# Fitting a nanobody to a DUF1971 protein

The surface this nanobody covers is mostly strands and loops, mixing aromatic and aliphatic side chains with prolines and charged residues. It belongs to our target, a DUF1971 domain-containing protein from Alphaproteobacteria.

Target: MSDPDIQVSRAQPYRSTPIFDENSLPVALRERHDTKPGVWGLIRVLEGRLKLTILDPLYEAILEPDRPGVVIPQQPHFVTPIGAMKMQVDFYKEPPSTEP

Starting nanobody: QVQLVESGGGSVQAGGSLRLSCAASGRTSRLYTMAWFRQAPGKERENVAVILIGPGLTYYAESVKGRFTISRDNAKNTVYLQMNSLKPEDTAVYYCAASERYSRLNASPSLYDYWGQGTQVTVSS

Co-folded model of the target and the binder:
């Protein structure tokens, strides 16, 4: 019948950024940017809060340690620290999953 | 909490179209995913389509690919299901569902935290 199955996939990242805080987060990530073709981003907050803005269509979400953000290949976006925070981006060549 | 309200159901002849809407209200800021499910009499509830709210990524059950389109109004916390080329086997109660948990395009009903009341779609031959 239906394919795909009702199954959570455990994709693995092929690369991750350093851990950034509100002072070390590069300007490039605070301004409009996107990922390469075929590359997904999982934006993880380790401490504090980070606002994710996706630009087309416009969508804003507050990211927290239990609420990562997902960006699809070539999707324009940027992030904005909300006070003190730590974050890291994981890059995938397929859609990521955070389910166990 | 989040409340989901479906609308747009009804009766249509085979080959026709319907557009379902699902408006989300309440504490919607933590939603990752919205989906449409359907349940025909005597059958288990099955996924029809899924959309990731932020990135807009979609998934469709094989039985509806090319005929149904899930979409989202980025300003209104509303998702739609455009159903074209309807068949009698599409007859079911259609449910909107939403999840606060991120998962890759997930069709399992057990991963959805919030459900609407359902809206009947009837397709006559």
């Amino acid at each position: 019948m239906s394919d795909p199955d009702i199954q959570v996939s455990r994709a693995q990242p092929y690369r991750s950024t350093p851990i950034f805080d509100e002072n070390s987060l590069p300007v490039a990530l605070r301004e409009r940017h996107d990922t390469k073709p075929g590359v997904w981003g999982l934006i993880r907050v380790l401490e504090g809060r980070l606002k994710l803005t996706i630009l087309d269509p416009l969508y804003e979400a507050i990211l927290e340690p239990d609420r990562p953000g997902v960006v699809i290949p070539q999707q324009p976006h940027f992030v904005t620290p909300i006070g003190a925070m730590k974050m890291q981006v994981d890059f995938y060549k397929e859609p990521p999953s955070t389910e166990p | 909490q989040v409340q989901l309200v479906e609308s747009g159901g009804g009766s249509v002849q085979a080959g026709g179209s319907l557009r379902l809407s699902c408006a989300a209200s309440g504490r919607t800021s933590r939603l990752y995913t919205m989906a449409w499910f359907r349940q025909a009499p005597g059958k288990e509830r099955e996924n029809v389509a899924v959309i990731l709210i932020g990135p807009g990524l979609t998934y469709y059950a094989e039985s509806v690919k090319g005929r149904f389109t899930i979409s989202r109004d980025n300003a209104k916390n509303t998702v739609y299901l455009q159903m074209n080329s309807l068949k009698p086997e599409d007859t079911a109660v259609y449910y909107c569902a939403a999840s606060e948990r991120y998962s890759r395009l997930n069709a399992s009903p057990s991963l959805y935290d919030y459900w609407g009341q359902g809206t009947q779609v009837t397709v006559s031959s």

All structures and binding outcomes here are computed rather than measured, so they may be mistaken. Each round makes substitutions in the template, the best design so far. Numbering is sequential along each chain, and residues are the nanobody's unless marked as the target's.

## 1. P55Y

Problem: If we make P55Y, do we lose affinity?

Solution: Yes, predicted affinity falls. In CDR2, P55 rests against target I72, and its backbone hydrogen-bonds to target Q75. The variant cannot be placed reliably, perhaps because the site suits proline's compact, rigid ring.

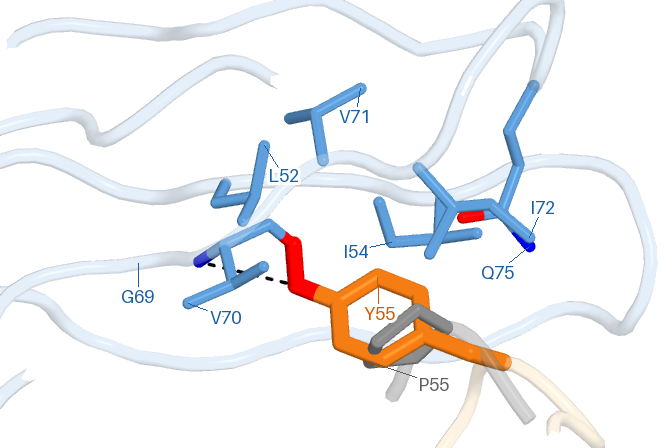
P55Y near target I54, I72 and Q75, with the old side chain gray, the new orange and target residues blue. Only one of the repeated predictions is pictured each time, with dashes for its possible hydrogen bonds; a bond that most other predictions lack is treated as absent in the text.

## 2. S29E and Y32I

Problem: Is S29E with Y32I an upgrade?

Solution: No, a predicted downgrade, with no dependable pose. In the template's CDR1, the S29 backbone hydrogen-bonds to target R67, and Y32 to the backbone of target R67 and P68. Isoleucine lacks tyrosine's hydroxyl, though either substitution could be responsible.

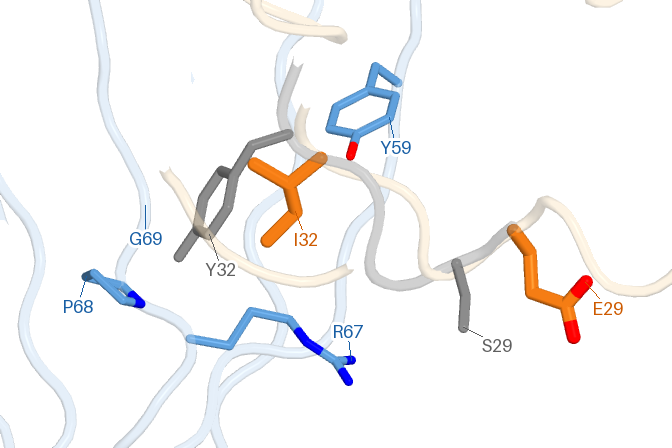
S29E and Y32I near target Y59, R67 and P68.

## 3. P55I and S103Y

Problem: Do P55I and S103Y make this a weaker binder?

Solution: Yes, weaker by prediction, and its placement is uncertain. S103 only grazes target S97, while P55 sits against target I72. Losing proline again is a plausible cause, but the pair cannot be separated.

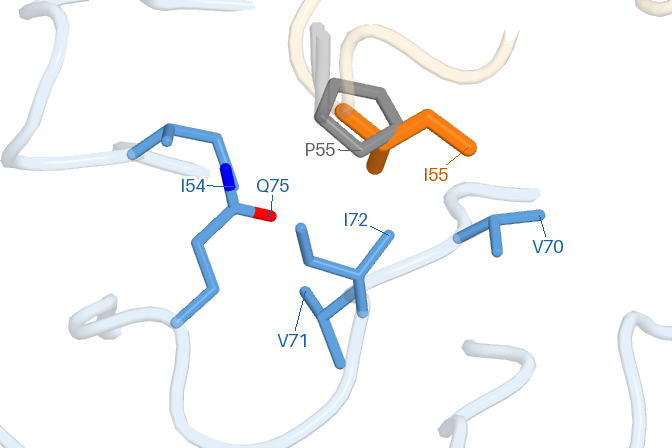
P55I near target I54, I72 and Q75.

## 4. G54R and Y59F

Problem: Would G54R with Y59F tighten or loosen the grip?

Solution: Loosen it, the prediction says, and no clear pose emerges. G54 lightly brushes target I54, Y59 and Q75, so arginine may lack room. The nanobody's own Y59 has no consistent contact to lose.

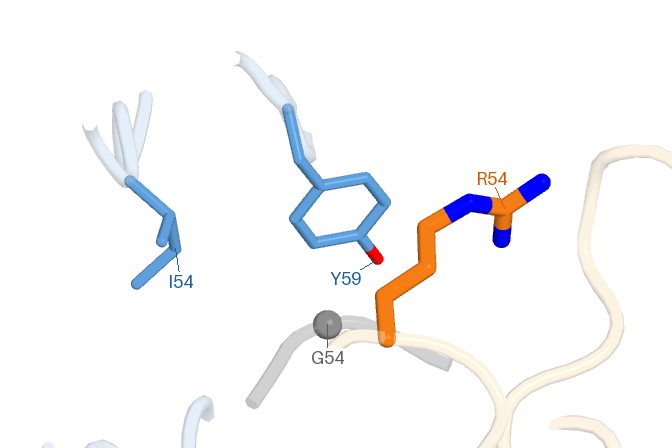
G54R near target I54 and Y59.

## 5. G54A

Problem: What verdict does G54A earn?

Solution: Unfavourable; predicted binding goes down. Even a methyl group leaves the pose unresolved. The space beside target I54 and Y59 may be tight, or the loop may need backbone angles that favour glycine.

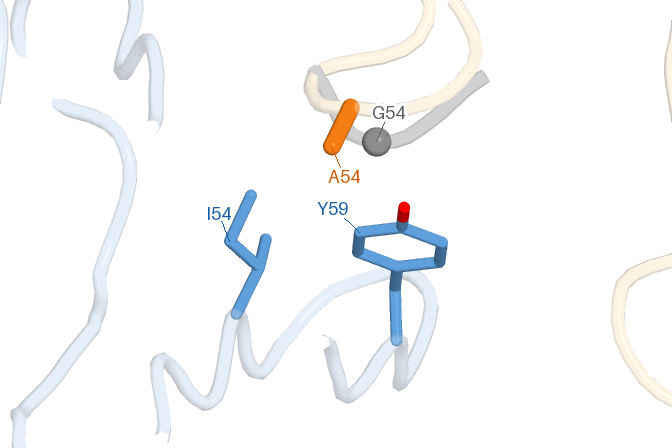
G54A laid onto the earlier design's pose, near target I54 and Y59.

## 6. L57Y

Problem: Would ordering L57Y give us a better binder?

Solution: Yes, a better one is predicted. Leucine contacts target W40, whereas tyrosine reaches target I72 too, suggesting that its broad ring covers this hydrophobic patch better. The pose shifts: P55 meets target I54, R104 meets target S97, and the E100 backbone hydrogen-bonds to target R67, while Y102 loses its backbone bond to target T98. L57Y enters the template.

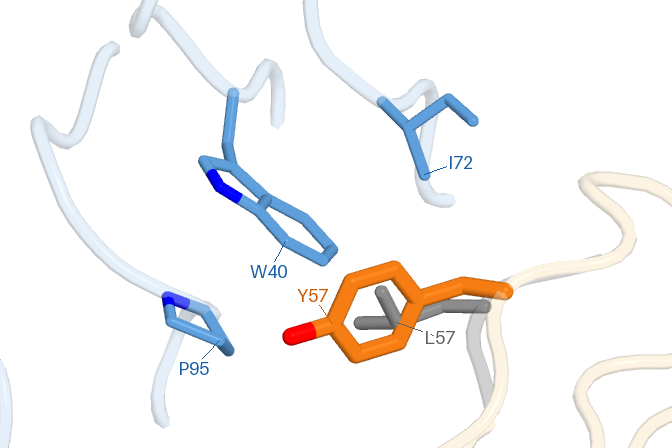
L57Y near target W40, I72 and P95.

## 7. S103R and L105P

Problem: If we make S103R and L105P, do we lose affinity?

Solution: No, we gain predicted affinity. Position 103 has no stable contact either way, and proline, like leucine, leans on target P95. However, R101 gains packing, a hydrogen bond and a salt bridge with target D66, possibly because the pair reshapes CDR3. Both substitutions carry forward.

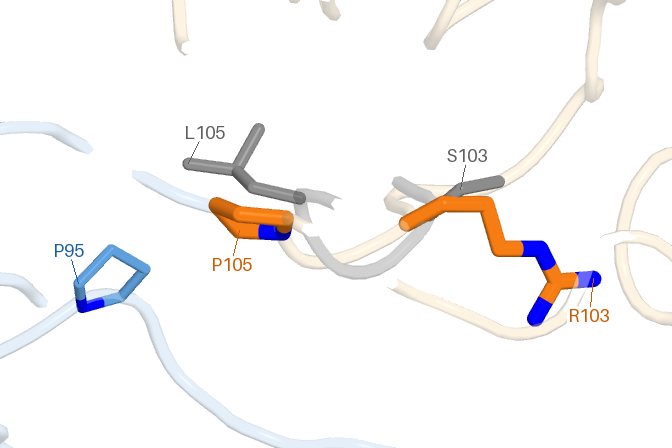
S103R and L105P with target P95.

## 8. N106T

Problem: Is N106T an upgrade?

Solution: No, more of a predicted sidegrade. Neither side chain consistently touches the target, which may explain the indifference. The template keeps N106.

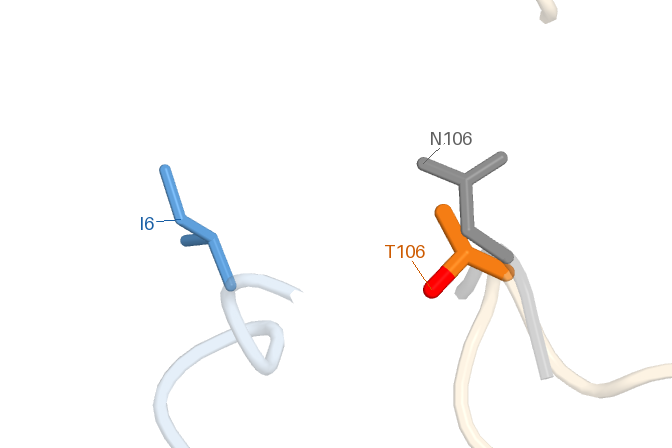
N106T with target I6.

## 9. R101K and Y102W

Problem: Might R101K with Y102W weaken binding?

Solution: Yes, modelled binding is far weaker. Lysine keeps the salt bridge to target D66 but loses arginine's hydrogen bond to its backbone. Tryptophan trades target T98 for target L42 and drops the hydrogen bond to the target P96 backbone. R104 also loses its salt bridge to target E99.

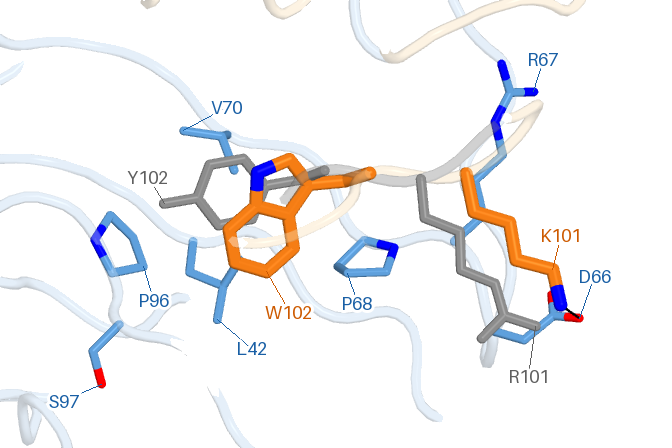
R101K and Y102W near target L42, D66, V70 and P96.

## 10. Y32M and R101Y

Problem: Would Y32M with R101Y tighten or loosen the grip?

Solution: It is expected to loosen. Methionine lies against target R67 but cannot replace tyrosine's hydrogen bond, which now goes to the target V70 backbone. Y101 gives up the salt bridge with target D66 and settles against target T98, E99 and P100 as the pose moves. Either polar loss could matter.

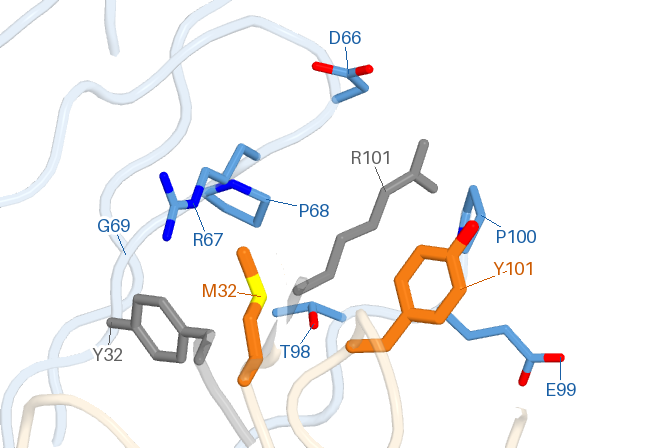
Y32M and R101Y near target D66, R67, T98 and E99.

## 11. A107G

Problem: What is the verdict on A107G?

Solution: Neutral; computed binding is flat. Alanine only skims target E99, so its methyl group probably contributes little. The template is unchanged.

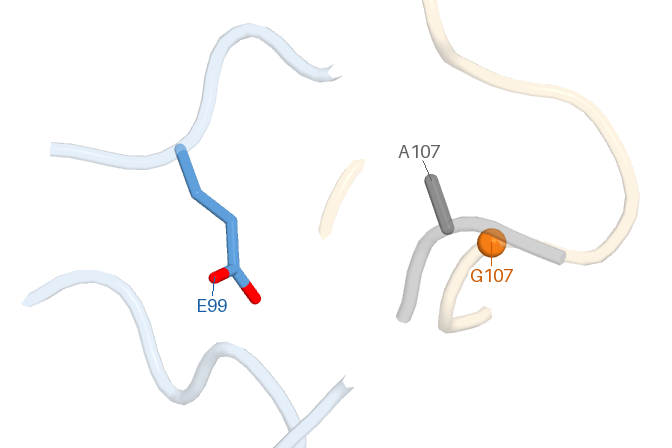
A107G with target E99.

## 12. T33S and Y102W

Problem: Would ordering T33S with Y102W give us a better binder?

Solution: No, a far worse one is predicted. Position 33 stays off the target. Tryptophan retains tyrosine's contacts and adds target P95, but P105 loses that same residue and R104 loses target E99. The larger ring may disturb its neighbours, though it is never tested alone.

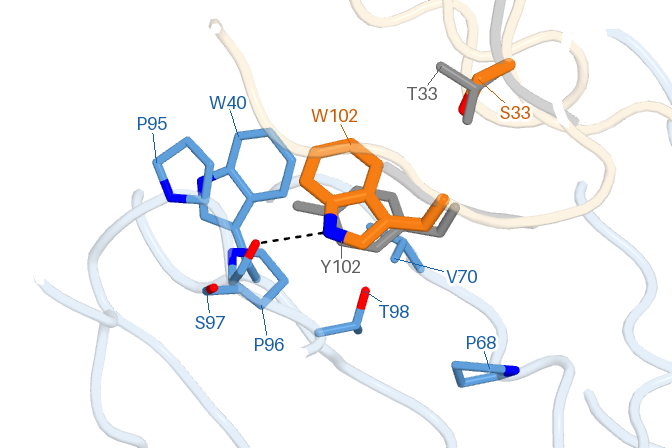
T33S and Y102W near target V70, P95, P96 and T98.

## 13. I53T

Problem: If we make I53T, do we lose affinity?

Solution: Yes, computed affinity falls. Both residues just graze target Y59, so local contacts do not explain it. Farther away, R101 loses its salt bridge to target D66, and R104 its packing against target E99.

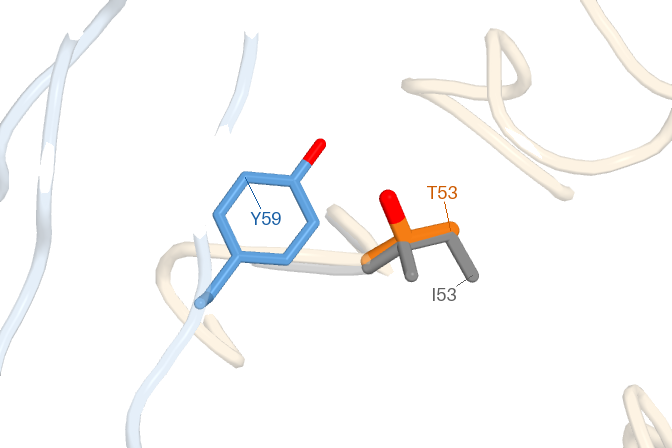
I53T with target Y59.

## 14. T33L and R101K

Problem: Is T33L with R101K an upgrade?

Solution: Yes, a predicted upgrade, and both join the template. The contacts offer no clear reason: neither new residue holds the target, and arginine's links to target D66 vanish. Neighbouring Y32 exchanges its hydrogen bond to target V70 for contacts with target R67 and P68, so the benefit may be indirect.

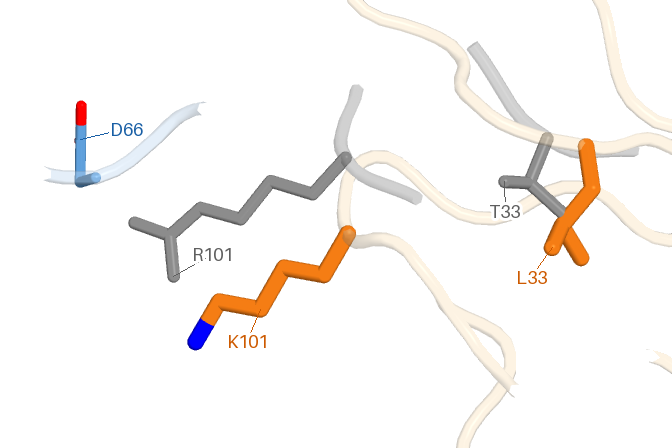
T33L and R101K with target D66.

## 15. L31V and P55G

Problem: Do L31V and P55G make a weaker binder?

Solution: Yes, much weaker by prediction. V31 gains a backbone hydrogen bond to target Y59, but glycine forfeits proline's packing against target I54 and I72 and its backbone bond to target Q75. Given the earlier proline replacements, P55G is the likelier cause.

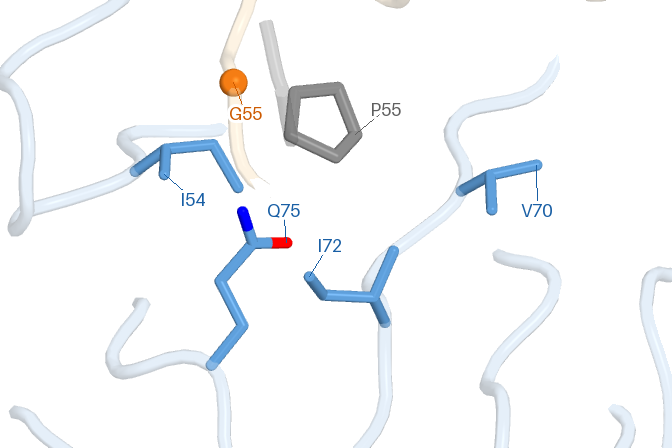
P55G near target I54, I72 and Q75.

## 16. Y102S

Problem: Would Y102S tighten or loosen the grip?

Solution: The modelled grip loosens greatly. Serine preserves the hydrogen bonds to target P96 and T98 and touches the latter, but the ring's packing against target V70 and P96 disappears. Hydrophobic coverage therefore seems central here.

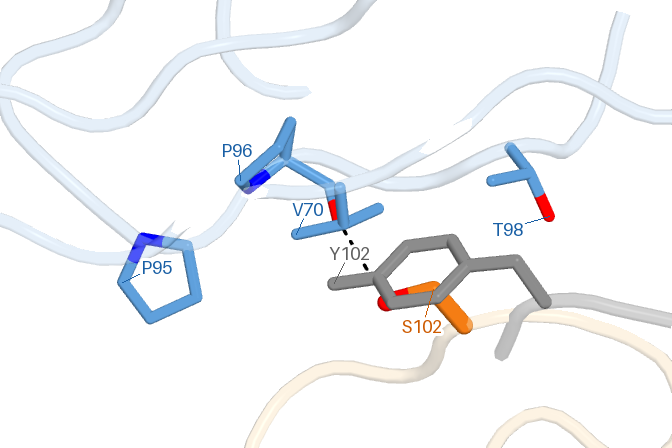
Y102S near target V70, P96 and T98.

## 17. Y57I and P105L

Problem: What verdict do Y57I and P105L earn?

Solution: Unfavourable; predicted binding drops sharply. Isoleucine keeps target I72 but loses target W40, and position 105 loses its faint touch on target P95. The pose shifts, and hydrogen bonds from E100 and Y102 are lost. This fits a need for an aromatic ring at 57, although P105L may contribute.

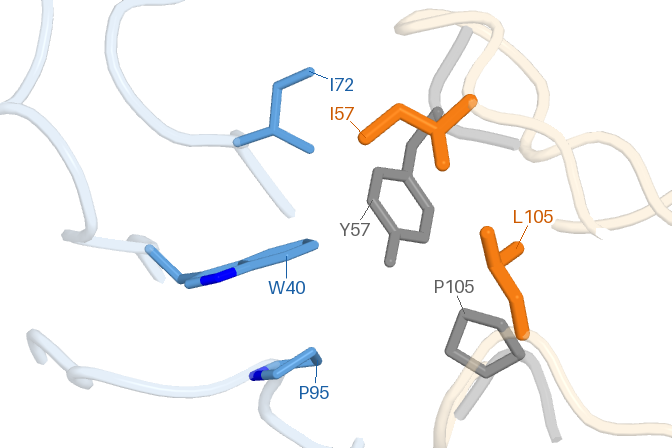
Y57I and P105L near target W40, I72 and P95.

## 18. D113K

Problem: Would ordering D113K give us a better binder?

Solution: Yes, it is predicted to be better, and it becomes the template. Neither residue engages the target directly. Elsewhere, R30 gains a salt bridge with target D66 and escapes the like charge of target R67, though it loses a backbone hydrogen bond there. Reversing the charge might also suit the target's acidic residues at a distance.

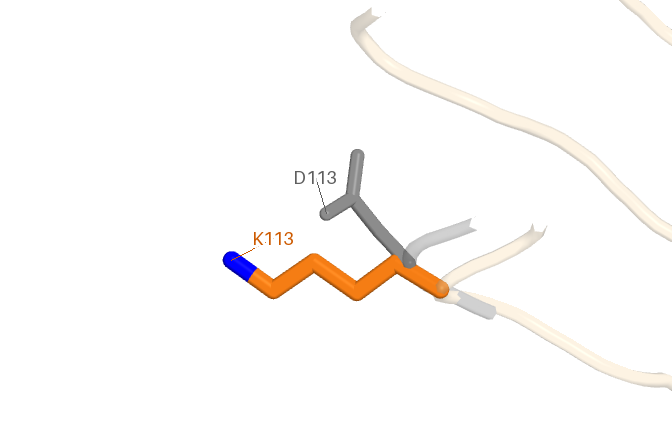
D113K, with no target residue near enough to draw.

## What this target wants

The best design carries T33L, L57Y, R101K, S103R, L105P and D113K. It is predicted to bind far better than the start, with a confidently modelled interface.

Final nanobody: QVQLVESGGGSVQAGGSLRLSCAASGRTSRLYLMAWFRQAPGKERENVAVILIGPGYTYYAESVKGRFTISRDNAKNTVYLQMNSLKPEDTAVYYCAASEKYRRPNASPSLYKYWGQGTQVTVSS

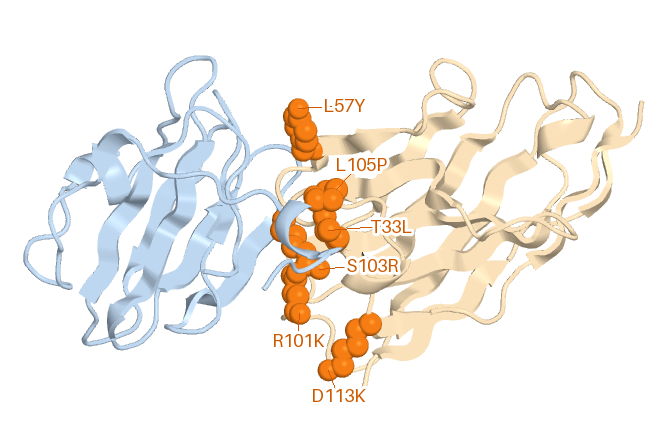
The final complex, with the target pale blue, the nanobody pale orange and the changed side chains as orange spheres.

The predictions favour a hydrophobic centre built on tyrosines: Y57 against target W40 and I72, and Y102 against target W40, V70, P95 and P96. Alongside them, CDR2 does best with isoleucine at 53, glycine at 54 and proline at 55.

Around that centre, they favour hydrogen bonds and positive charge. S29, R30 and Y32 hold the target's D66 to P68 loop. In the final model, K101 and R103 form salt bridges with target E99, and R104 with target E94, although K101 and R103 each arrive with a partner substitution and cannot take sole credit.

The predictions argue against adding a side chain at 54, making 53 polar or shrinking 102 to serine. Every design that replaces P55 also fares worse. Tryptophan at 102, isoleucine at 57 and losing the tyrosine at 32 look best avoided too, though that evidence comes only from paired substitutions.